Client: My target is the acetyltransferase YafP from Erwinia, and my binder is a nanobody.
Target sequence: MEMIIRRYLPADFPQVIAVFRRAIRSISARDYSQQQTDAWSQADPDELRRRLDSSDVWVASHDNIIAGFTNLEAGGYLDLLFTDPEYQRNGVATLLLDKLERAAIEKGLTHIMTEASITAKPFFMQRGYQLVEQQSVVVRGQEFINFRMRKPLLSLG
Starting nanobody: QVQLQESGGGLVQPGGSLRLSCSASGSSISDYTVGWYRQALGKQRELVANIGANGITYYIDSVKGRFTISRDNAKNMVYLQMNSLKPEDTAVYFCNARKSGLFFFYETEDYWGQGTQVTVSS

Co-folded model of the target and the binder:
């Protein structure tokens, strides 16, 4: 059985938003309160769809089940990277990030910017993203700390 | 904790085959996701193939049908069978073992081998 990384299609949206919500609900209380994860997981479907429709989006698919997704906005901004807890120990986040970074290099981008959650920060740091600043954002009445991070990309020469 | 050593690289003619091995020591890799990466001179390191703890595989498009990743957890080994080799496959090949942290199942334990050279010359 083979996993594939492919471009997102609008028909994927029901699975994508379900993955988004399951991933957030699986967060340990160590990083976020229940109130925070409830607020974050209640994303407006129309807003999420618009964010996906306006960017380059990839999904990880196994046996027609979406295992994760990520997107790259114009200019090199990584907006979303989420994986389904049912696919743990398959490296889905790394596969998606590697695909996104390859696409960024092919587009001639010199760096990638992202805003990492507390939970995702170590993952990005391990992969060469450097902290630019810590910031606070409000999502549906709950305050979140996130981290602006930047990764320089090797030019093609 | 986990140490990785690649072997099996070498010089081969186009159309030839090589089998790379990744030997793990220090701890079992049975719970790890293992990938093969390659880096050509002056280029970004790139993923080539990946195998999850449950045996689910992934390949980049340029190697599909030519390369096969496999694992033998009893021997603490991961392999990359490379067939129909092309000059553009020339690179240093690295083995990487990753394990998820506690949250969002992001991979936060990350170990690399030293690499093995593969050269495909016409």
């Amino acid at each position: 059985m083979e996993m594939i990384i492919r471009r997102y299609l609008p028909a994927d949206f029901p699975q994508v938003i379900a993955v988004f919500r399951r991933a957030i609900r699986s967060i340990s209380a160590r990083d976020y309160s229940q109130q925070q994860t409830d607020a974050w997981s209640q994303a407006d479907p129309d807003e999420l769809r618009r964010r996906l429709d306006s960017s380059d989006v990839w999904v990880a698919s196994h046996d027609n089940i979406i295992a994760g997704f990520t997107n790259l906005e114009a200019g090199g901004y990584l907006d979303l990277l989420f994986t389904d807890p049912e696919y743990q120990r398959n490296g889905v986040a790394t596969l998606l990030l590697d695909k996104l970074e390859r696409a960024a290099i092919e587009k001639g981008l010199t760096h990638i910017m992202t805003e990492a959650s507390i939970t995702a920060k170590p993952f990005f740091m391990q992969r060469g993203y450097q902290l630019v600043e810590q910031q606070s954002v409000v999502v549906r009445g709950q305050e979140f700390i996130n981290f602006r991070m930047r990764k320089p990309l090797l030019s093609l020469g | 904790q986990v140490q990785l050593q690649e072997s099996g690289g070498g010089l081969v003619q186009p159309g030839g085959s090589l089998r790379l091995s990744c030997s793990a020591s220090g701890s079992s890799i049975s719970d790890y996701t293992v990938g093969w990466y390659r880096q050509a001179l002056g280029k970004q390191r790139e993923l080539v193939a990946n195998i999850g703890a449950n045996g689910i595989t992934y390949y980049i498009d340029s190697v599909k049908g030519r390369f096969t990743i496999s694992r033998d957890n009893a021997k603490n080994m991961v392999y990359l069978q490379m067939n129909s080799l092309k000059p553009e496959d020339t690179a240093v090949y690295f083995c990487n073992a990753r394990k998820s942290g506690l949250f969002f199942f992001y991979e936060t334990e990350d170990y690399w081998g030293q690499g093995t050279q593969v050269t495909v010359s016409s």
How does it sit?

Consultant: The structures and binding outcomes here are all computed, not measured, and numbering runs sequentially along each chain, without an antibody scheme. CDR1 and CDR2 meet the target's R89–G91 loop, and CDR2 also reaches its N-terminus. CDR3 lies across target residues including P85, L81, T94 and F123, while the framework touches the helix bearing the target's D98 and R102.

Client: The binder's G52, in CDR2, only grazes the target's R89 and N90. Would G52→W be a stronger or a weaker candidate?

Consultant: Weaker, the prediction suggests. The variant has no reliable pose, so its contacts are unknown. A large indole ring may not fit so near the target loop.

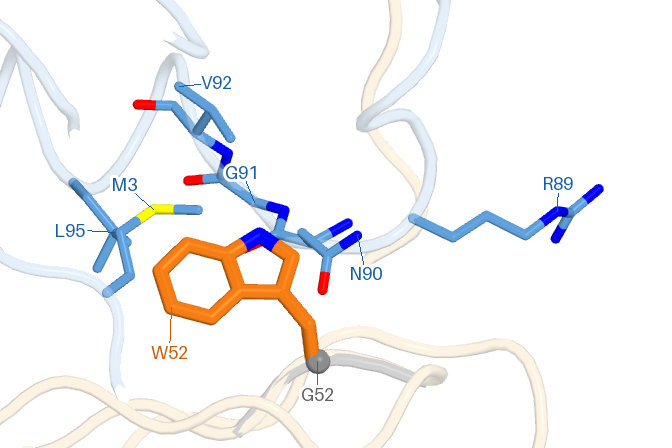
G52→W laid onto the earlier design's pose near target R89, N90 and G91, with the old side chain gray, the new one orange and target residues blue. The close-ups each come from a single predicted structure, whose polar contacts are dashed; the text counts only contacts that most of the models share.

Client: E107, in CDR3, hydrogen-bonds to the target's T94 and G91 backbone, and its own backbone bonds to target R127. Does E107→L weaken or strengthen the association?

Consultant: It is predicted to weaken it, and no dependable pose emerges. Leucine's side chain cannot accept hydrogen bonds, which this site probably calls for.

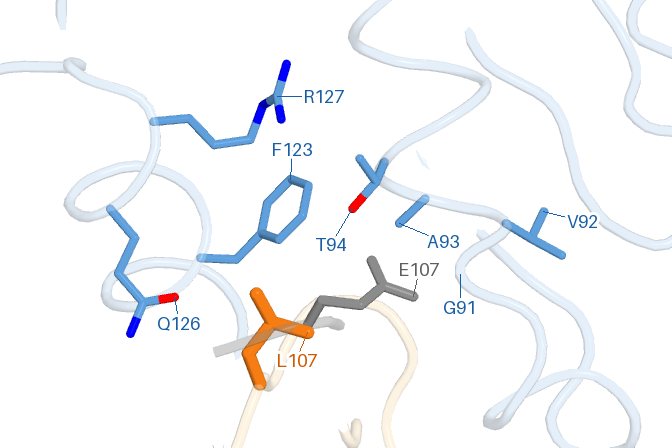
E107→L beside target G91, T94 and R127.

Client: T33, in CDR1, hydrogen-bonds to the backbone of target R89, N90 and G91, and rests against the last two. Is T33→S a better binder than the running best?

Consultant: Yes, far better by prediction, and it becomes the running best. Serine keeps only the packing against N90. Elsewhere, the binder's D110 gains a salt bridge to target R127, while its F104 leaves target T119 and its E107 loses the G91 bond. These contacts don't readily explain the gain; perhaps removing threonine's methyl group eases crowding.

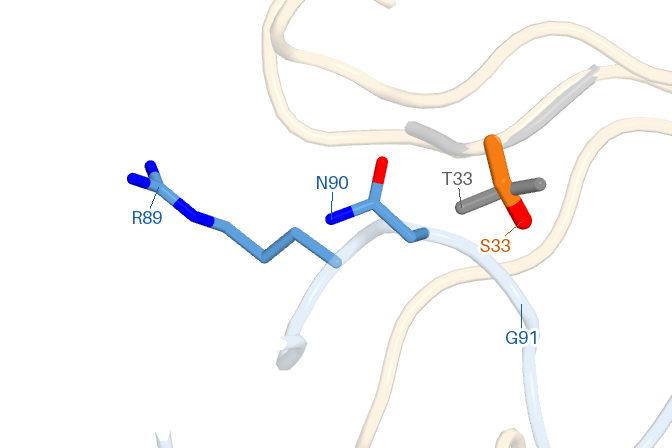
T33→S beside target R89, N90 and G91.

Client: F105, in CDR3, now lies against the target's A23, S26, I27 and P85, with a backbone bond to T83. How does F105→L rate as a candidate?

Consultant: Stronger in the model, so it is carried forward alongside S33. Leucine keeps all those contacts except S26. This largely nonpolar patch may accommodate a smaller side chain more easily than a rigid ring.

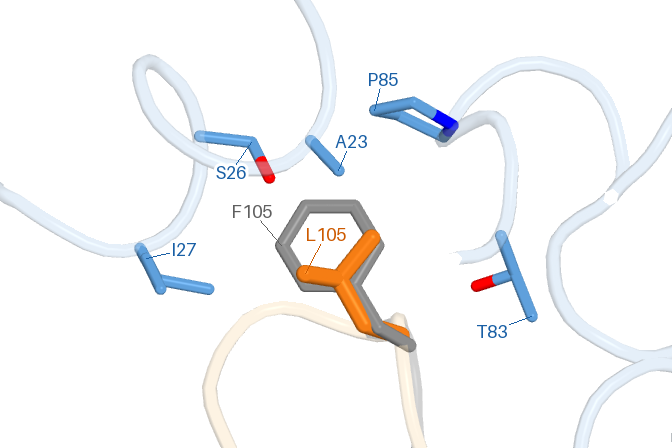
F105→L among target A23, S26, I27, T83 and P85.

Client: The binder's E107 still touches target G91 and bonds to T94 and R127. What does E107→D do to the association?

Consultant: It greatly weakens the predicted association. Aspartate keeps one bond to T94 but loses the T94 backbone, G91 and R127, although the binder's K43 picks up target G157. The charge is unchanged, so the shorter reach is the likely problem.

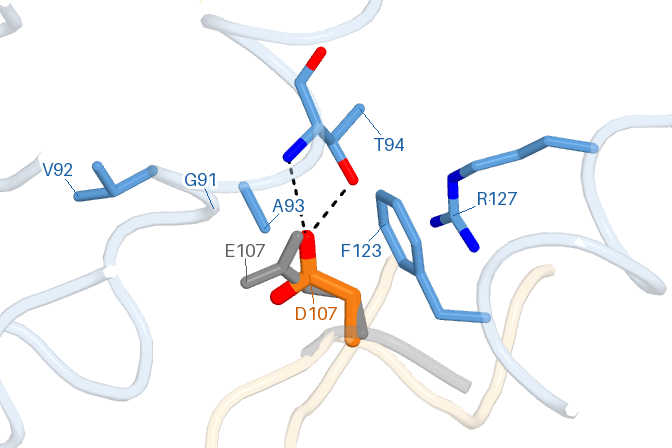
E107→D near target G91, T94 and R127.

Client: With E107→P replacing that same hydrogen-bonding glutamate, is the binder better than the running best?

Consultant: No, it is expected to be much poorer. Proline touches only target F123, and the binder's Y37 and L105 lose their packing on target D98 and P85. Proline has neither a carboxylate nor a backbone NH, and may also distort the loop.

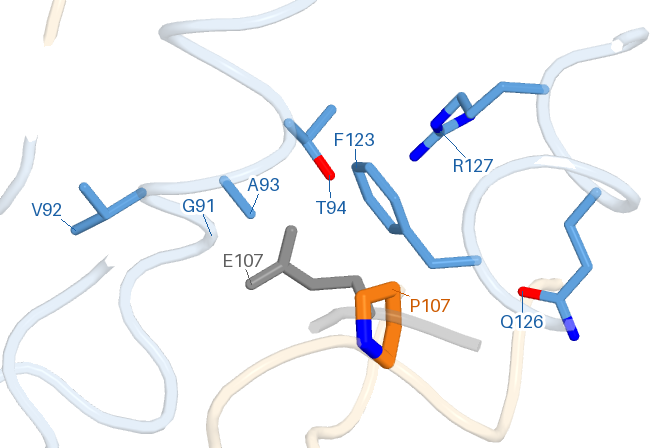
E107→P near target T94, F123 and R127.

Client: N54, in CDR2, just brushes the target's N90. Would N54→K be a stronger or a weaker candidate?

Consultant: Neither; the predictions are about equal, so N54 stays. Lysine puts a positive charge near the target's R89, and the binder's F103 gains contact with target S28. A flexible side chain at the rim can probably turn toward water and limit the repulsion.

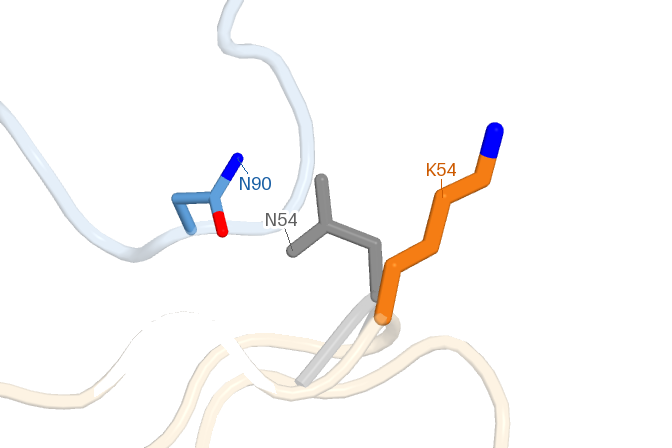
N54→K near target N90.

Client: Y106, in CDR3, nestles among the target's L81, A93, T119, A120 and F123, and hydrogen-bonds to the L81 backbone. Does Y106→Q weaken or strengthen the association?

Consultant: It weakens it sharply in the model. Glutamine makes no consistent contact, and the binder's Y37, Q44 and L105 each lose some packing. Tyrosine likely anchors the loop, filling a mostly hydrophobic pocket while offering its hydroxyl to the backbone.

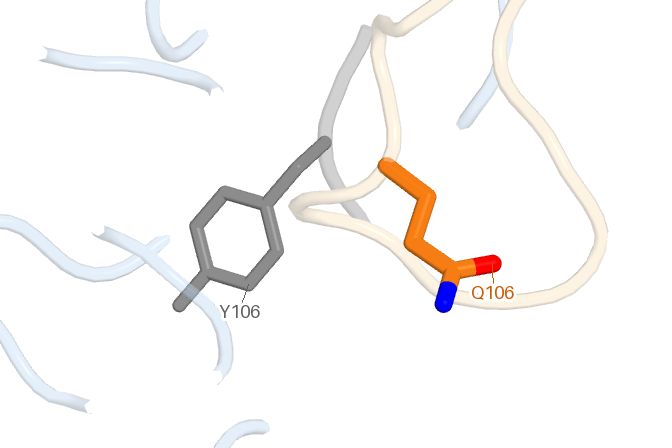
Y106→Q, with the earlier binder laid onto the variant's pose and no target residues drawn.

Client: E109, also in CDR3, makes only glancing contact with the target's Q126. Is E109→T a better binder than the running best?

Consultant: No, predicted binding is far poorer. Threonine skims Q126 much as before, but the binder's Y37 and Y106 lose packing on target D98 and L81. The local contacts don't explain this; glutamate may help set the loop's shape.

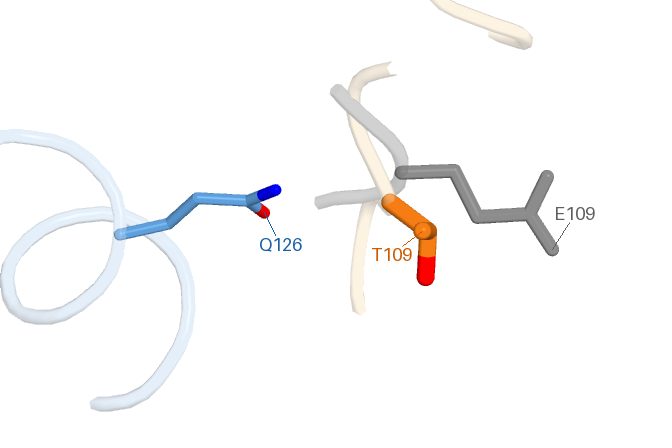
E109→T near target Q126.

Client: Back at the binder's G52, which skirts target R89 and N90, would G52→L be a stronger or a weaker candidate?

Consultant: Much weaker, as computed, with no trustworthy pose. Both leucine and tryptophan do worse, suggesting that the position has little room or needs glycine's backbone freedom.

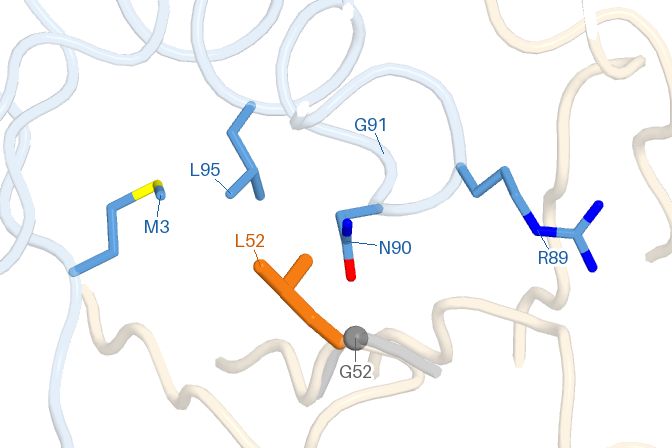
G52→L near target R89, N90, G91 and L95.

Client: Y106→E replaces the binder's tyrosine lying between target L81 and F123. Which way does the association go?

Consultant: It is predicted to weaken greatly. Glutamate hardly reaches target T119. The binder's L105 loses target A23 and T83, and its Y37 loses packing on D98. Like glutamine, glutamate lacks a ring to fill the pocket, and burying its charge would probably add a cost.

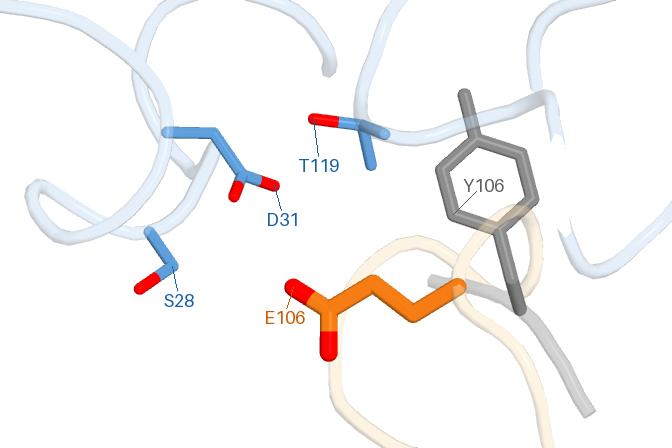
Y106→E near target S28, D31 and T119, with the earlier binder laid onto the variant's pose.

Client: The binder's L102, in CDR3, leans on the target's R30. Does L102→R make a better binder than the running best?

Consultant: Yes, it is predicted to bind better, and it joins S33 and L105 in the running best. Arginine forms a salt bridge with the target's D31, and the binder's T57 gains a backbone bond to target M1. A polar side chain plausibly suits this charged patch better than leucine.

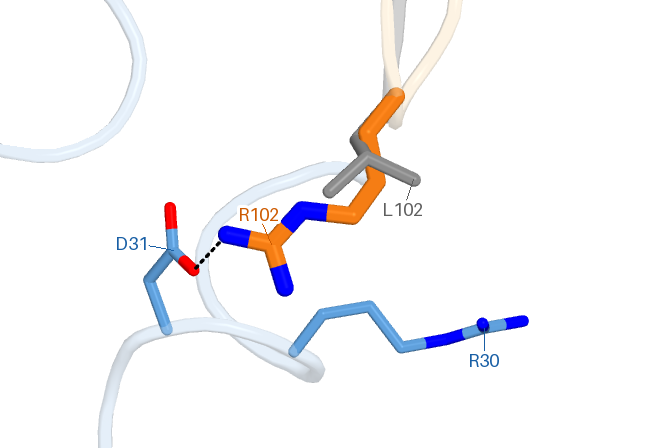
L102→R beside target R30 and D31.

Client: N50, in CDR2, hydrogen-bonds to the target's N90 backbone and touches L95. Would N50→A be a stronger or a weaker candidate?

Consultant: Weaker, according to the model. Alanine loses the bond and scarcely meets L95. A few contacts appear elsewhere, notably at the target's C-terminus, but the binder's I56 loses target Y87 and N90, and its T57 loses M1. The asparagine probably helps seat CDR2.

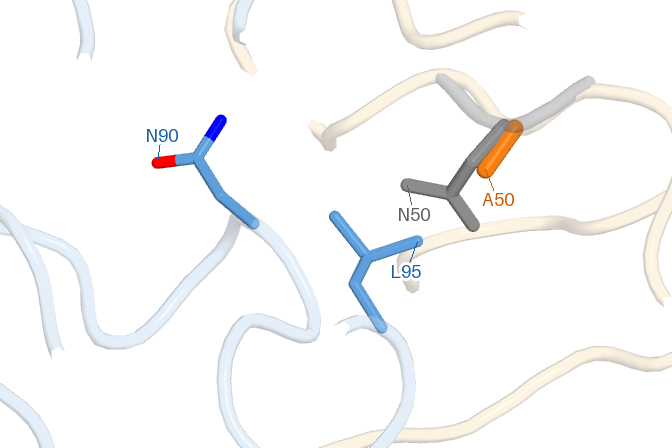
N50→A near target N90 and L95.

Client: E107→S puts a hydroxyl in place of the binder's glutamate that bonds to target T94. Does that weaken or strengthen the association?

Consultant: The prediction is a large weakening. Serine only brushes target F123. The binder's D110 gains target Q126, but I56 loses target N90 and T57 loses M1. Taken together, the substitutions here suggest that both glutamate's length and its carboxylate matter.

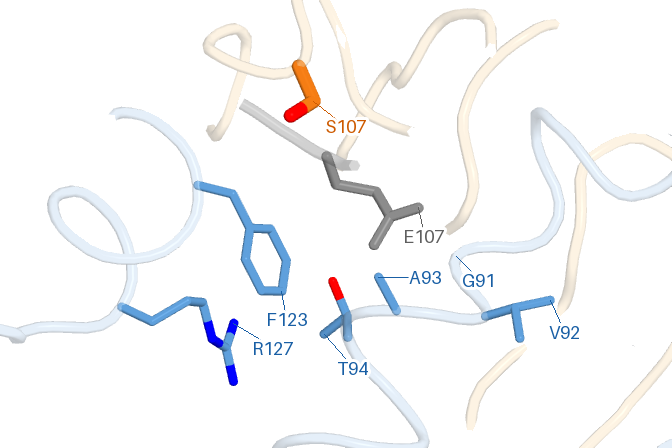
E107→S near target T94, F123 and R127.

Client: A53, in CDR2, rests on the target's R89, and their backbones share a hydrogen bond. Is A53→N better than the running best?

Consultant: No, it is expected to bind less well. Asparagine keeps both interactions, but the binder's I56 loses target Y87 and N90. The extra bulk may nudge CDR2, though the local contacts give no clear cause.

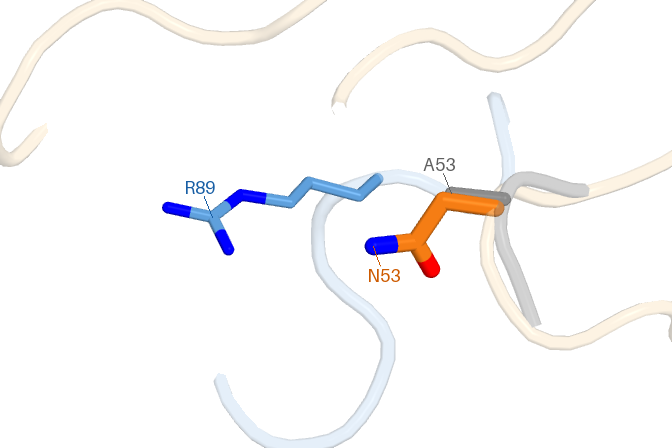
A53→N beside target R89.

Client: The binder's L105 touches target A23, I27 and P85, with a backbone bond to T83. Would L105→Q be a stronger or a weaker candidate?

Consultant: Neither; it is modelled as equivalent, and leucine stays. Glutamine keeps A23 and the T83 bond while giving up I27 and P85. Modest size thus seems to count for more here than hydrophobicity.

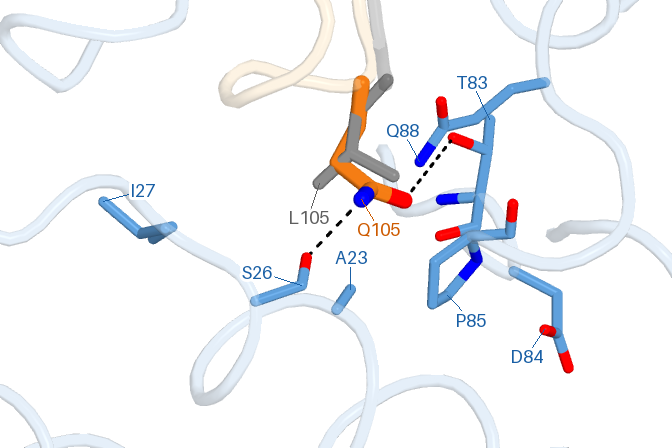
L105→Q among target A23, I27, T83 and P85.

Client: The binder's R102 forms a salt bridge with target D31. Does R102→N weaken or strengthen the association?

Consultant: Neither, in the prediction, so arginine stays. Asparagine merely grazes target R30, and the binder's I56 loses target N90. The salt bridge therefore looks dispensable; arginine's earlier gain may have come from replacing leucine with something polar.

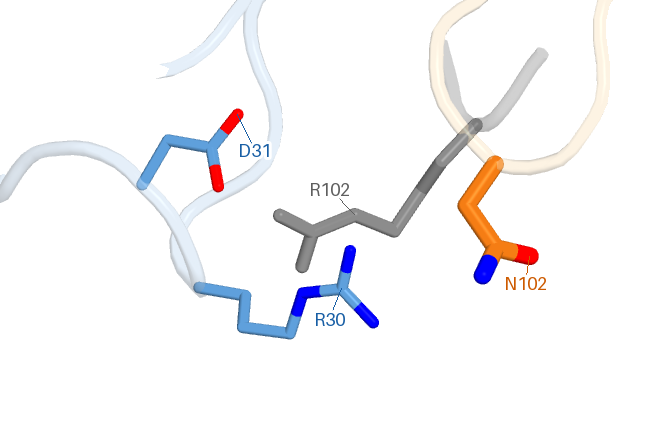
R102→N near target R30 and D31.

Client: F103, in CDR3, lies against the target's I27, R30, D31 and T119. Is F103→Y a better binder than the running best?

Consultant: No, they are predicted to be on par, and phenylalanine stays. Tyrosine keeps those contacts and adds target S26 and a bond to the D31 backbone, while the binder's L105 loses target I27. The changes may offset each other, or the shared ring may do most of the work.

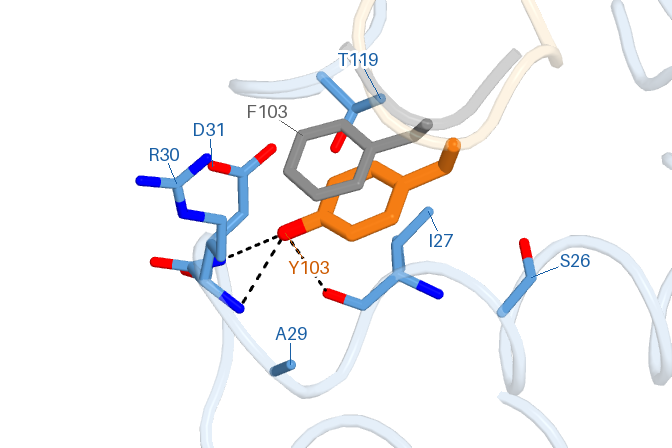
F103→Y among target S26, I27, R30, D31 and T119.

Client: Which design is best overall?

Consultant: The one carrying T33→S + F105→L + L102→R, with a confidently modelled interface and far better predicted binding than the start.
Final sequence: QVQLQESGGGLVQPGGSLRLSCSASGSSISDYSVGWYRQALGKQRELVANIGANGITYYIDSVKGRFTISRDNAKNMVYLQMNSLKPEDTAVYFCNARKSGRFFLYETEDYWGQGTQVTVSS

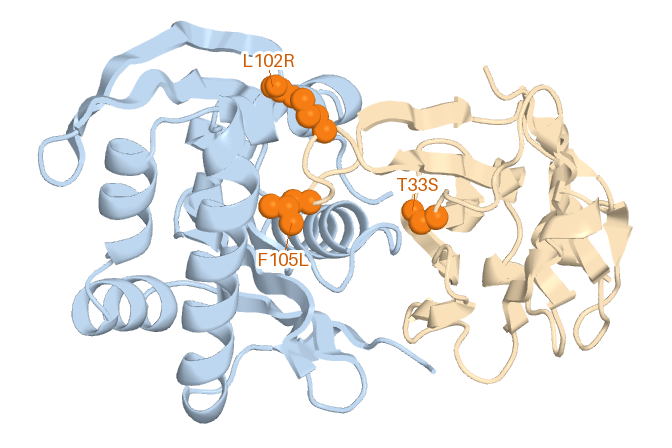
The final complex, with the target pale blue, the binder pale orange and the side chains that differ from the start as orange spheres.

Client: So what does this target want from a binder?

Consultant: The predictions favor two CDR3 anchors: tyrosine at binder position 106, in the pocket around target L81 and F123, and glutamate at 107, reaching target T94. They also favor keeping the binder's E109, despite its minimal contact.

Against the target's R89–G91 loop, they favor compact binder residues, S33, G52 and A53, with N50 supplying a hydrogen bond. There is more latitude elsewhere on the binder: leucine or glutamine at 105, arginine or asparagine at 102, phenylalanine or tyrosine at 103, and asparagine or lysine at 54.

They disfavor bulk at binder positions 52 and 53, a polar replacement for the ring at 106, and shorter or nonpolar residues at 107. More contacts alone are no guarantee of better predicted binding.